# Fitting a helical minibinder to an RNA polymerase alpha C-terminal domain-containing protein

The starting design is a 75-residue minibinder with three helices, all of which touch the target, an RNA polymerase alpha subunit C-terminal domain-containing protein from Sphingobacteriaceae. The structures here are predicted, and each mutation's effect is inferred from how the model rates the interface, so nothing is measured.

Target sequence: MDMISHEEYLEALKKVKLFHLQLEKEIVKVKITDSNAAGKGILELLAQNASNRLFHAVKYFLELETSYRKIPYPSAEDVPVIFFTEEYTIKQLKPVRNLGNSTLVLLNSILRNAGYSTLREF

Starting binder: QRERRRRRLRRRYRRVSRRAKEILRRAGAPPEQIAYADRLFDRLMRRHGYTPRAIHLVVRIARIYVRFYRRFLSQ

Predicted complex (target, then binder):
């Protein structure tokens, strides 16, 4: 009893085509960035500029993100600065262990001083 | 040296691409659309080379795919 009519099938195909047209329109808007942030890792930046506490807090967070396949980078060390600032907000990071308000202010100052965008609030 | 860096970045791309496809599958993308995305990712590597910038572009596109499938399928 799971058979659909030929007419239902054709209408479904039209909707699938429309969905993929909409998706393609969004994909075309994405341009390759010239920013060297794409080459520099967030942990590389923090190893050079952050306290041990801040470095490890971000590292442990990203280890969970990568090991649970929430993001496609294979390890925390592979995550670029530009991805980190695009993906995560202050609201998302604030409840993470050892990433409270004062720590996130320091993280934003490191990002800003290195010439990157800072984390969005939400 | 140049060849070694290229091989390292190619391996990184392969790992990122595989994980992106896994994330797409979990978001509900059907197999034929995952295959289409895979071909798109490979095309981006041919166009731009195996560079950190091109790998980031693949990740950004994968994120758009995931957002679309999650939003579409939740309705």
């Amino acid at each position: 009893m799971d058979m659909i009519s030929h007419e239902e099938y054709l209408e479904a195909l039209k909707k699938v085509k429309l969905f993929h047209l909409q998706l393609e329109k969004e994909i075309v808007k994405v341009k390759i960035t010239d920013s060297n942030a794409a080459g520099k890792g967030i942990l590389e930046l923090l190893a050079q500029n952050a306290s041990n506490r801040l470095f490890h807090a971000v590292k442990y967070f990203l280890e969970l993100e990568t090991s649970y396949r929430k993001i496609p980078y294979p390890s925390a060390e592979d995550v670029p600065v530009i991805f980190f600032t695009e993906e995560y907000t202050i609201k998302q990071l604030k409840p993470v262990r050892n990433l409270g308000n004062s720590t996130l202010v320091l993280l934003n100052s490191i990002l800003r001083n290195a010439g990157y965008s800072t984390l969005r609030e939400f | 040296q140049r060849e070694r860096r290229r091989r390292r970045l190619r391996r990184r791309y392969r790992r990122v691409s595989r994980r992106a496809k896994e994330i797409l599958r979990r978001a509900g993308a059907p197999p034929e659309q995952i295959a289409y995305a895979d071909r798109l990712f490979d095309r981006l590597m041919r166009r731009h080379g195996y560079t950190p910038r091109a790998i980031h572009l693949v990740v950004r596109i994968a994120r758009i795919y995931v957002r679309f499938y999650r939003r579409f399928l939740s309705q």

Binder helix 1 lies along the target loop running from Arg69 to Pro74. Helix 2 hydrogen-bonds to target His20 and Glu24. Helix 3 follows a largely hydrophobic stretch of the target, from Tyr73, Ile82 and Phe83 past Val30 and Ile27 to Leu23 and Phe19. Every mutation below is in the binder, and each design is built from, and compared with, the best design so far.

## The target's Pro72 loop and Phe83 patch

With V16T+H56Y+V59A, the modelled interaction gets stronger. On binder helix 3, Tyr56 keeps the histidine's contacts with target Ile82 and Phe83, reaches Val30 as well, and hydrogen-bonds to Glu86. Binder Ala59 meets target Pro72, Tyr73 and Phe83 just as valine does, while Thr16 on helix 1 rests on Pro72, which the valine there only grazes. The tyrosine's reach is an appealing explanation, though the mutations aren't tested separately. All three carry forward.

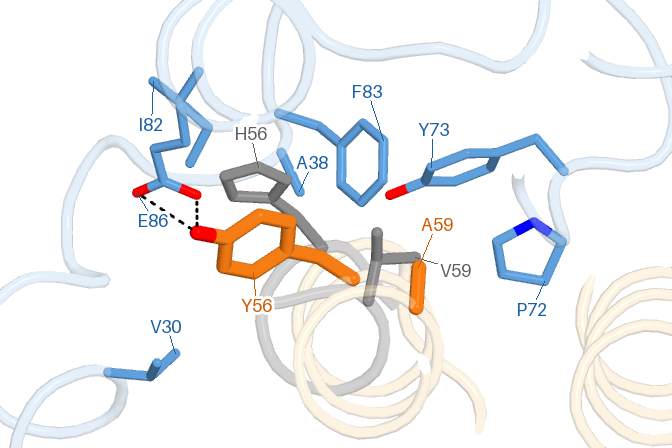
H56Y and V59A near target Val30, Pro72, Tyr73, Ile82, Phe83 and Glu86, with old side chains gray, new ones orange and target residues blue. Here and below, any dashes link polar atoms that lie close in one sampled model; the text goes by what most predictions agree on, which may be fewer bonds.

R19Y+A20W, both on helix 1, scores far below that design, and the model cannot place the binder reliably. Binder Arg19 normally lies across target Arg69, Pro72 and Pro74 and hydrogen-bonds to the backbone of Thr66. A rigid tyrosine may be unable to copy this, and tryptophan may crowd the spot where binder Ala20 brushes target Pro72.

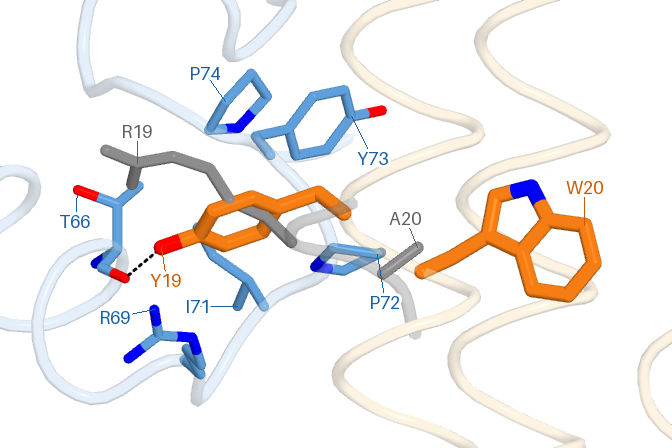
R19Y and A20W beside target Thr66, Arg69 and Ile71 through Pro74.

Y56F+F72Y is expected to hurt badly, leaving no dependable binding geometry. Phenylalanine at binder position 56 lacks the hydroxyl that bonds to target Glu86, while position 72, which touches target Lys15 from the end of helix 3, gains one. The lost bond may matter, but the starting design docks without it, so it is probably only part of the story.

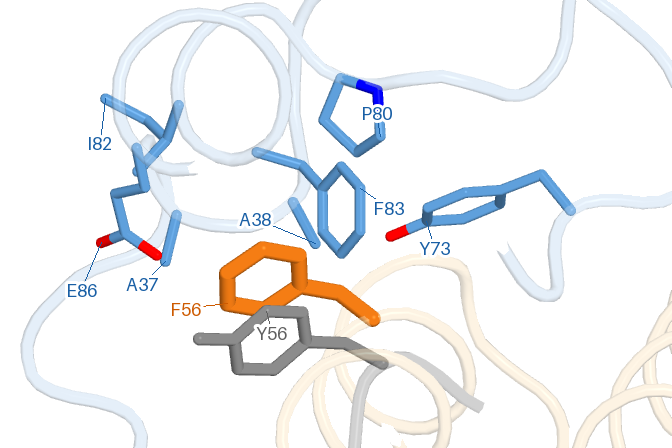
Y56F among target Tyr73, Ile82, Phe83 and Glu86.

## The target's Phe19 helix and the loop contacts

R15Q+Q33I+A62D, one mutation per helix, is computed to be very unfavorable, and the binder's placement becomes uncertain. Isoleucine cannot make binder Gln33's hydrogen bond to target His20. Asp62 puts a charge beside the nonpolar ring of target Pro72, and Gln15 shortens a side chain that rests on target Pro74. Any of these could contribute.

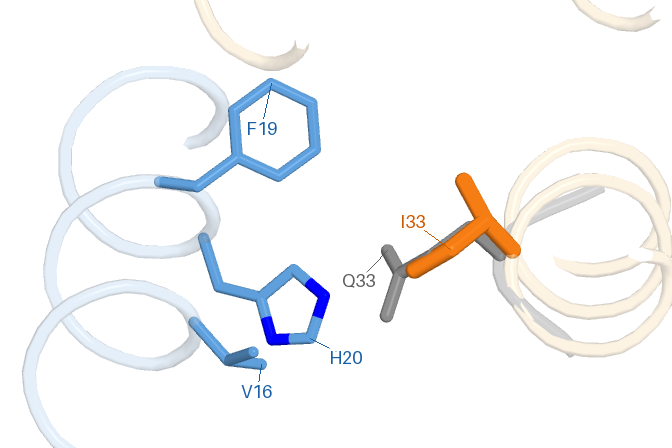
Q33I, overlaid on the earlier design's pose, near target Val16, Phe19 and His20.

The modelled interaction gets much weaker with A59F+R67K+F68N, all on helix 3. No trustworthy complex emerges, so the clues lie in the old contacts. Binder Ala59 sits among target Pro72, Tyr73 and Phe83, where another ring probably has no room. Binder Arg67 only skims target Glu87, and Asn68 removes a ring that lies against target Phe19 and Gln22.

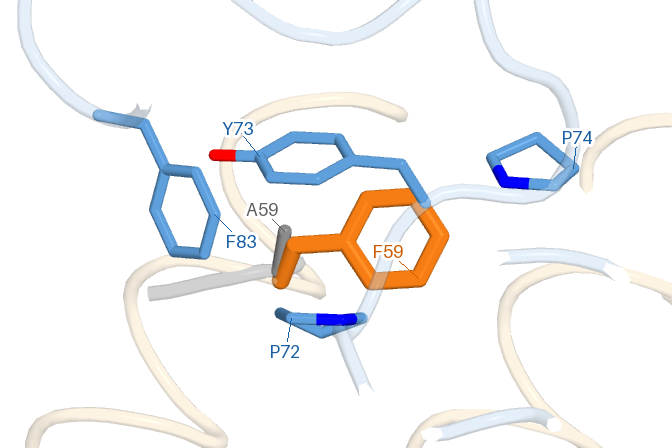
A59F with target Pro72, Tyr73, Pro74 and Phe83.

R19K+F68Y scores far below the best design so far, with no settled pose. Lysine keeps the charge at binder position 19 but lacks arginine's flat guanidinium group and its spread of hydrogen-bond donors, which may be what suits the target backbone at Thr66. The added hydroxyl at binder position 68, near target Phe19 and Gln22, could also be responsible.

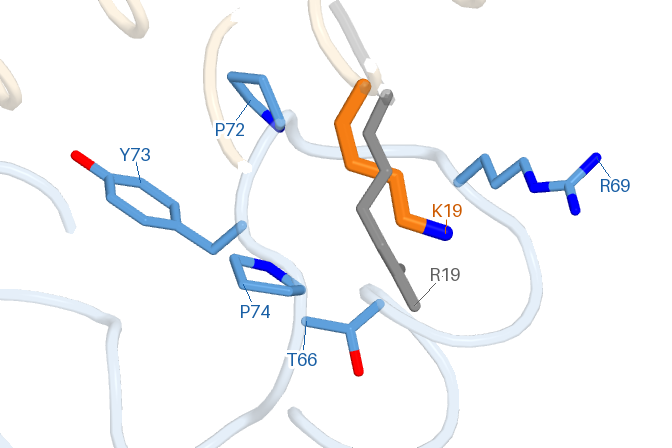
R19K next to target Thr66, Arg69, Pro72, Tyr73 and Pro74.

A62M+F68Q, on helix 3, is computed to be favorable. Binder Ala62 hardly reaches target Pro72, whereas the longer, flexible Met62 packs against it. Binder Gln68 gives up phenylalanine's packing with target Phe19 and Gln22 and only brushes Phe19 and Glu26. Better nonpolar cover for the proline plausibly outweighs that loss, though a polar residue may also suit position 68. Both mutations are kept.

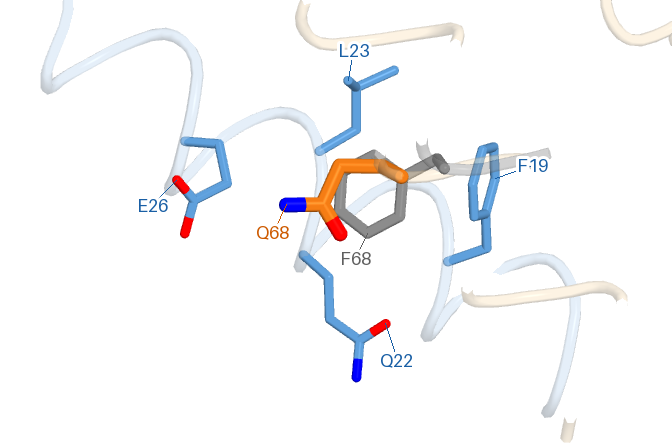
F68Q facing target Phe19, Gln22, Leu23 and Glu26.

R19V+Y65W makes the modelled interaction far weaker. Here there is a pose to inspect: binder Val19 still touches target Arg69 and Pro72, but loses Pro74 and arginine's hydrogen bonds to the backbone of Thr66 and Tyr73. On helix 3, Trp65 meets target Phe19 and Leu23 as the tyrosine does. That makes position 19 the likelier cause and suggests that nonpolar contact alone is insufficient there.

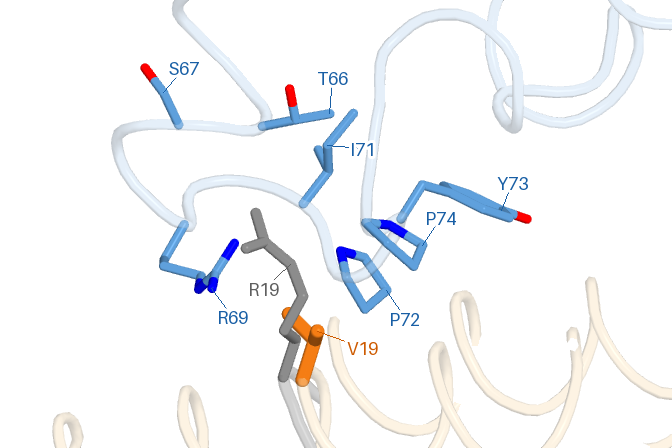
R19V against target Thr66, Ser67, Arg69 and Ile71 through Pro74.

## Binder helix 2 and the edges of the interface

R12A+L40A is expected to hurt severely, and the model finds no convincing way to dock it. Ala12 on helix 1 cannot form arginine's salt bridge with target Asp78. Binder Leu40 on helix 2 only grazes target Glu24 and Ile27, so any cost of shrinking it may lie in the binder's own packing.

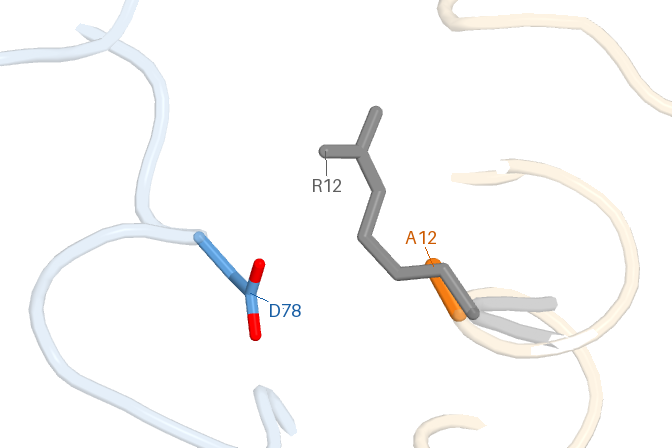
R12A beside target Asp78, overlaid on the earlier design's pose.

For L40F+I55E, the computed effect is strongly unfavorable, with the pose left unresolved. Binder Ile55 on helix 3 lies against target Tyr73, and glutamate would put a charge into that nonpolar contact. Binder Phe40 also adds bulk near target Glu24 and Ile27, possibly more than fits.

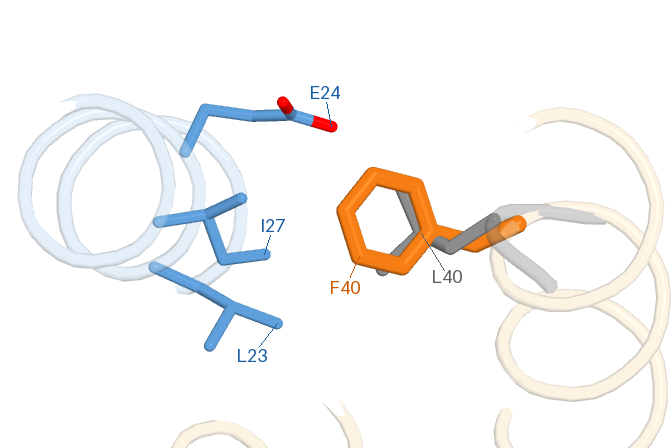
L40F near target Leu23, Glu24 and Ile27, overlaid on the earlier design's pose.

T16K+F72I scores far lower than the best design so far and yields no reliable complex. Binder Thr16 rests on target Pro72, where a long, charged lysine may be hard to accommodate. Binder Phe72 has no consistent target contact at this stage, so the contacts don't reveal what isoleucine does there.

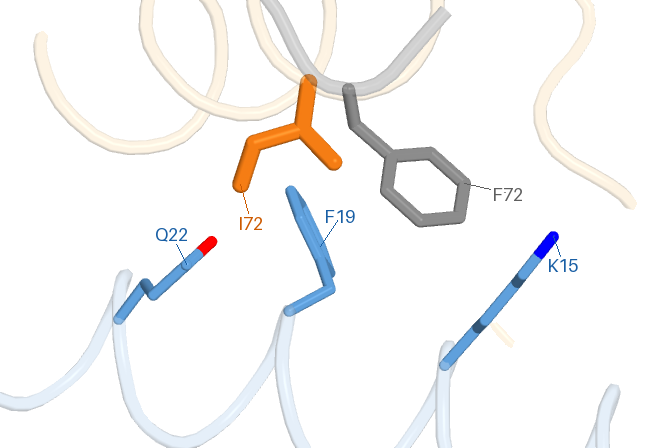
F72I, overlaid on the earlier design's pose, with target Lys15, Phe19 and Gln22.

R19Y+A20S+A59P is computed to be highly unfavorable, and the binder has no clear seat. All three original binder residues touch target Pro72. Tyrosine again replaces the arginine that bonds to the target backbone, and serine makes a small nonpolar contact polar. Proline, lacking a backbone NH, is also likely to distort helix 3 where it meets target Tyr73 and Phe83.

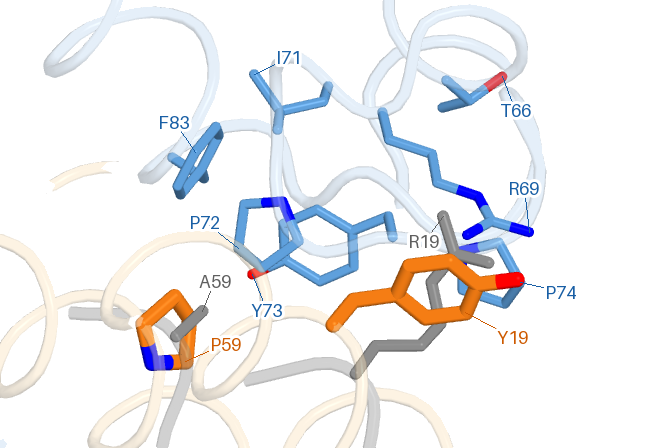
R19Y and A59P around target Thr66, Arg69, Pro72, Tyr73 and Phe83.

With Y36F+M62K, the modelled interaction weakens sharply and the docking becomes uncertain. Binder Tyr36 on helix 2 lies against target His20 and Leu23 and hydrogen-bonds to Glu24, which phenylalanine cannot do. Binder Lys62 brings a charge to target Pro72. Designs with either charge at position 62 have now fared poorly, consistent with a nonpolar preference, although both contain other mutations.

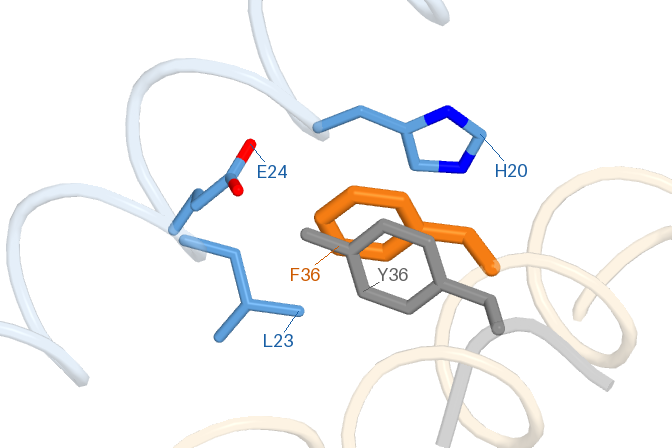
Y36F alongside target His20, Leu23 and Glu24.

## Around target Glu86 and Asp78

L40E+R60N is expected to hurt a great deal, and no pose can be trusted. Binder Arg60 on helix 3 touches target Val30 and forms a salt bridge with Glu86, and asparagine is probably too short to cover that surface. Binder Glu40 places a negative charge near target Glu24, where repulsion is plausible.

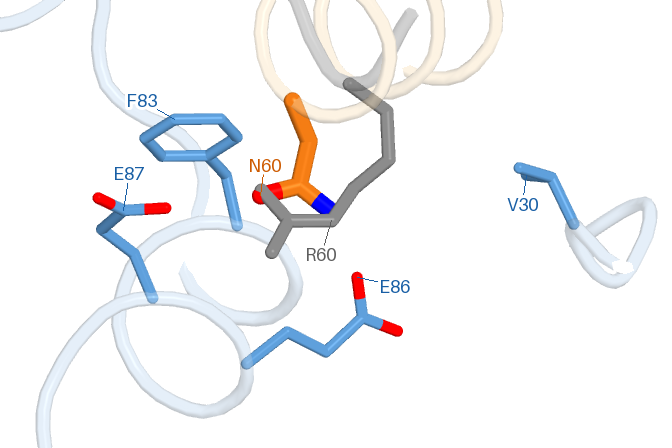
R60N near target Val30, Phe83, Glu86 and Glu87, overlaid on the earlier design's pose.

R12K+R60K scores above the best design so far. Binder Lys12 preserves both the packing and the salt bridge with target Asp78. Binder Lys60 loses the bridge to target Glu86 but keeps Val30 and picks up Phe83, which binder Arg63 stops touching. That bridge is evidently dispensable in the model, and a long aliphatic stem at position 60 may matter more. Both lysines carry forward, with the credit undivided.

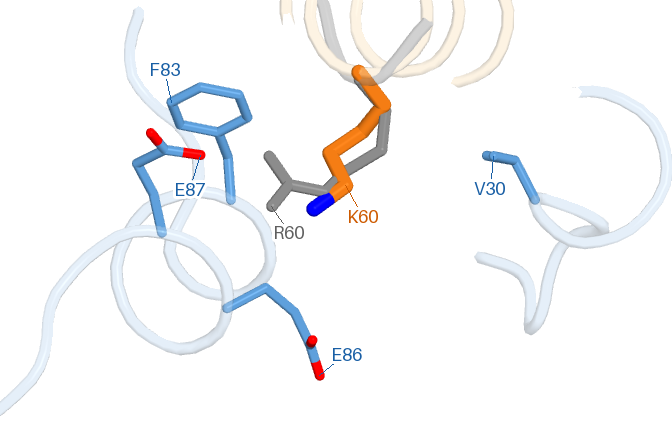
R60K among target Val30, Phe83, Glu86 and Glu87.

## Behind the interface, and target Arg69 and Tyr73

A29L+L44I scores far below the design with the two lysines. Neither binder position, 29 in a loop or 44 on helix 2, makes lasting contact with the target before or after. Elsewhere, binder Arg43 loses its salt bridge to target Glu24, and binder Ala20 and Tyr36 come away from target Pro72 and Leu23, respectively, while helix 3 gains some packing. A shift between the binder's helices could account for this, but the evidence is indirect.

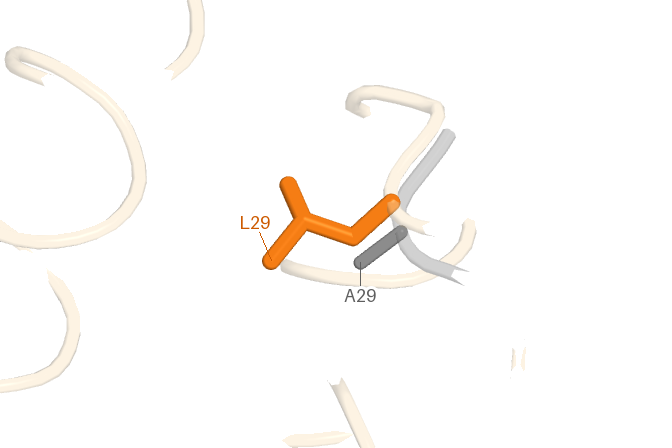
A29L on the binder, with no target residue close enough to show.

R15E+R26E, on helix 1, leaves the modelled interaction essentially unchanged. Binder Glu26 turns a like-charge encounter with target Arg69 into a salt bridge, and Glu15 touches target Pro74 as arginine does. Meanwhile, binder Arg19 stops packing against target Arg69, which might offset the new bridge, though the contacts don't settle the question. Neither mutation is kept.

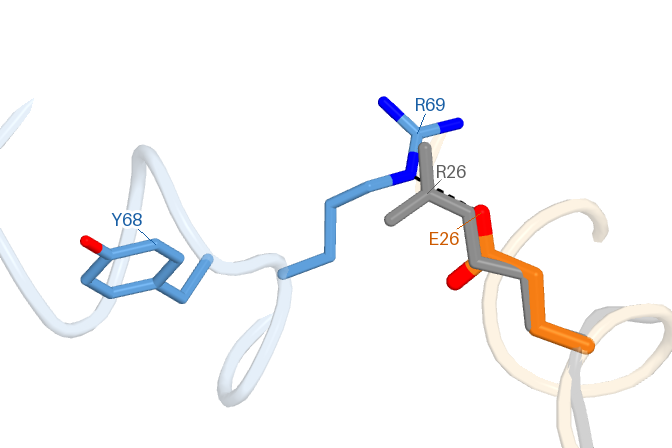
R26E beside target Tyr68 and Arg69.

R14L+I55M is computed to be very unfavorable, with no well-defined complex. Binder Arg14 on helix 1 has no regular partner on the target, while Ile55 lies against target Tyr73. Isoleucine's branched shape may fit better than methionine, but the contacts don't explain so large a drop.

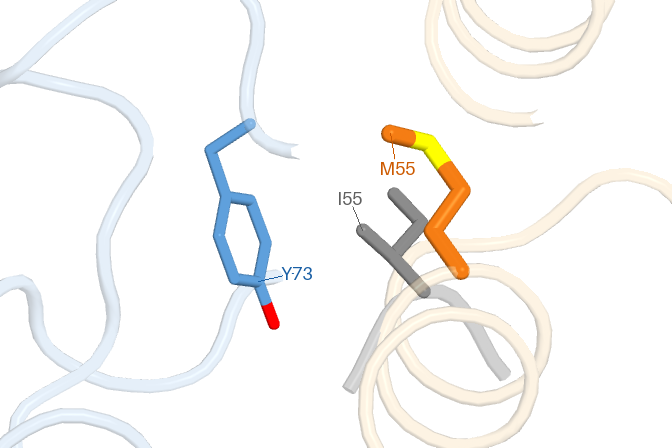
I55M next to target Tyr73.

## What this target wants from a binder

The best design overall is V16T+H56Y+V59A+A62M+F68Q+R12K+R60K. It scores far above the starting design, and its interface is predicted with confidence.

Final binder: QRERRRRRLRRKYRRTSRRAKEILRRAGAPPEQIAYADRLFDRLMRRHGYTPRAIYLVAKIMRIYVRQYRRFLSQ

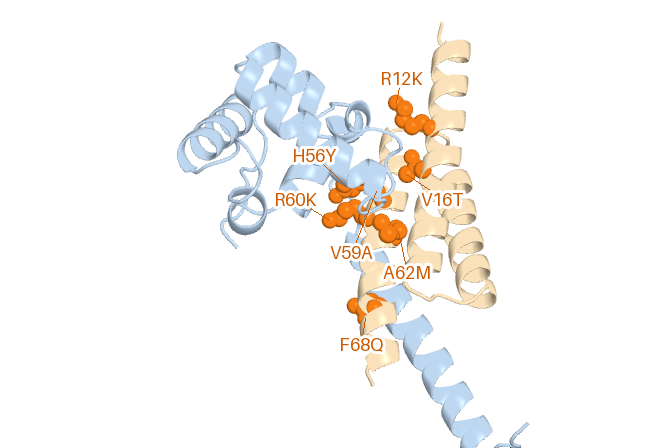
The whole final complex, with the target pale blue, the binder pale orange and side chains that differ from the start as orange spheres.

The predictions favor a close, uncharged fit around target Pro72 and Tyr73: small side chains at binder positions 16, 20 and 59, isoleucine at 55 and methionine at 62. Alongside them, binder Arg19 hydrogen-bonds to the target backbone, and every design that replaces it scores much lower. On the target's Phe83 patch, they favor binder Tyr56 and a long side chain such as Lys60.

Around this center, the favored design pairs binder Lys12, Glu22, Arg43 and Arg63 with target Asp78, Arg69, Glu24 and Glu87, respectively. It keeps hydrogen bonds from binder Gln33 and Tyr36 to target His20 and Glu24. Aromatic rings at binder positions 65, 69 and 72 cover target Phe19, while position 68 can be glutamine.

The predictions argue against bulk or proline at binder position 59, charge at 16, 55 or 62, and casual changes to residues such as Ala29, Leu40 and Leu44 that may support the fold. An extra salt bridge does not guarantee a computed gain, either. Since every design changes several residues at once, each of these single-position preferences remains an inference.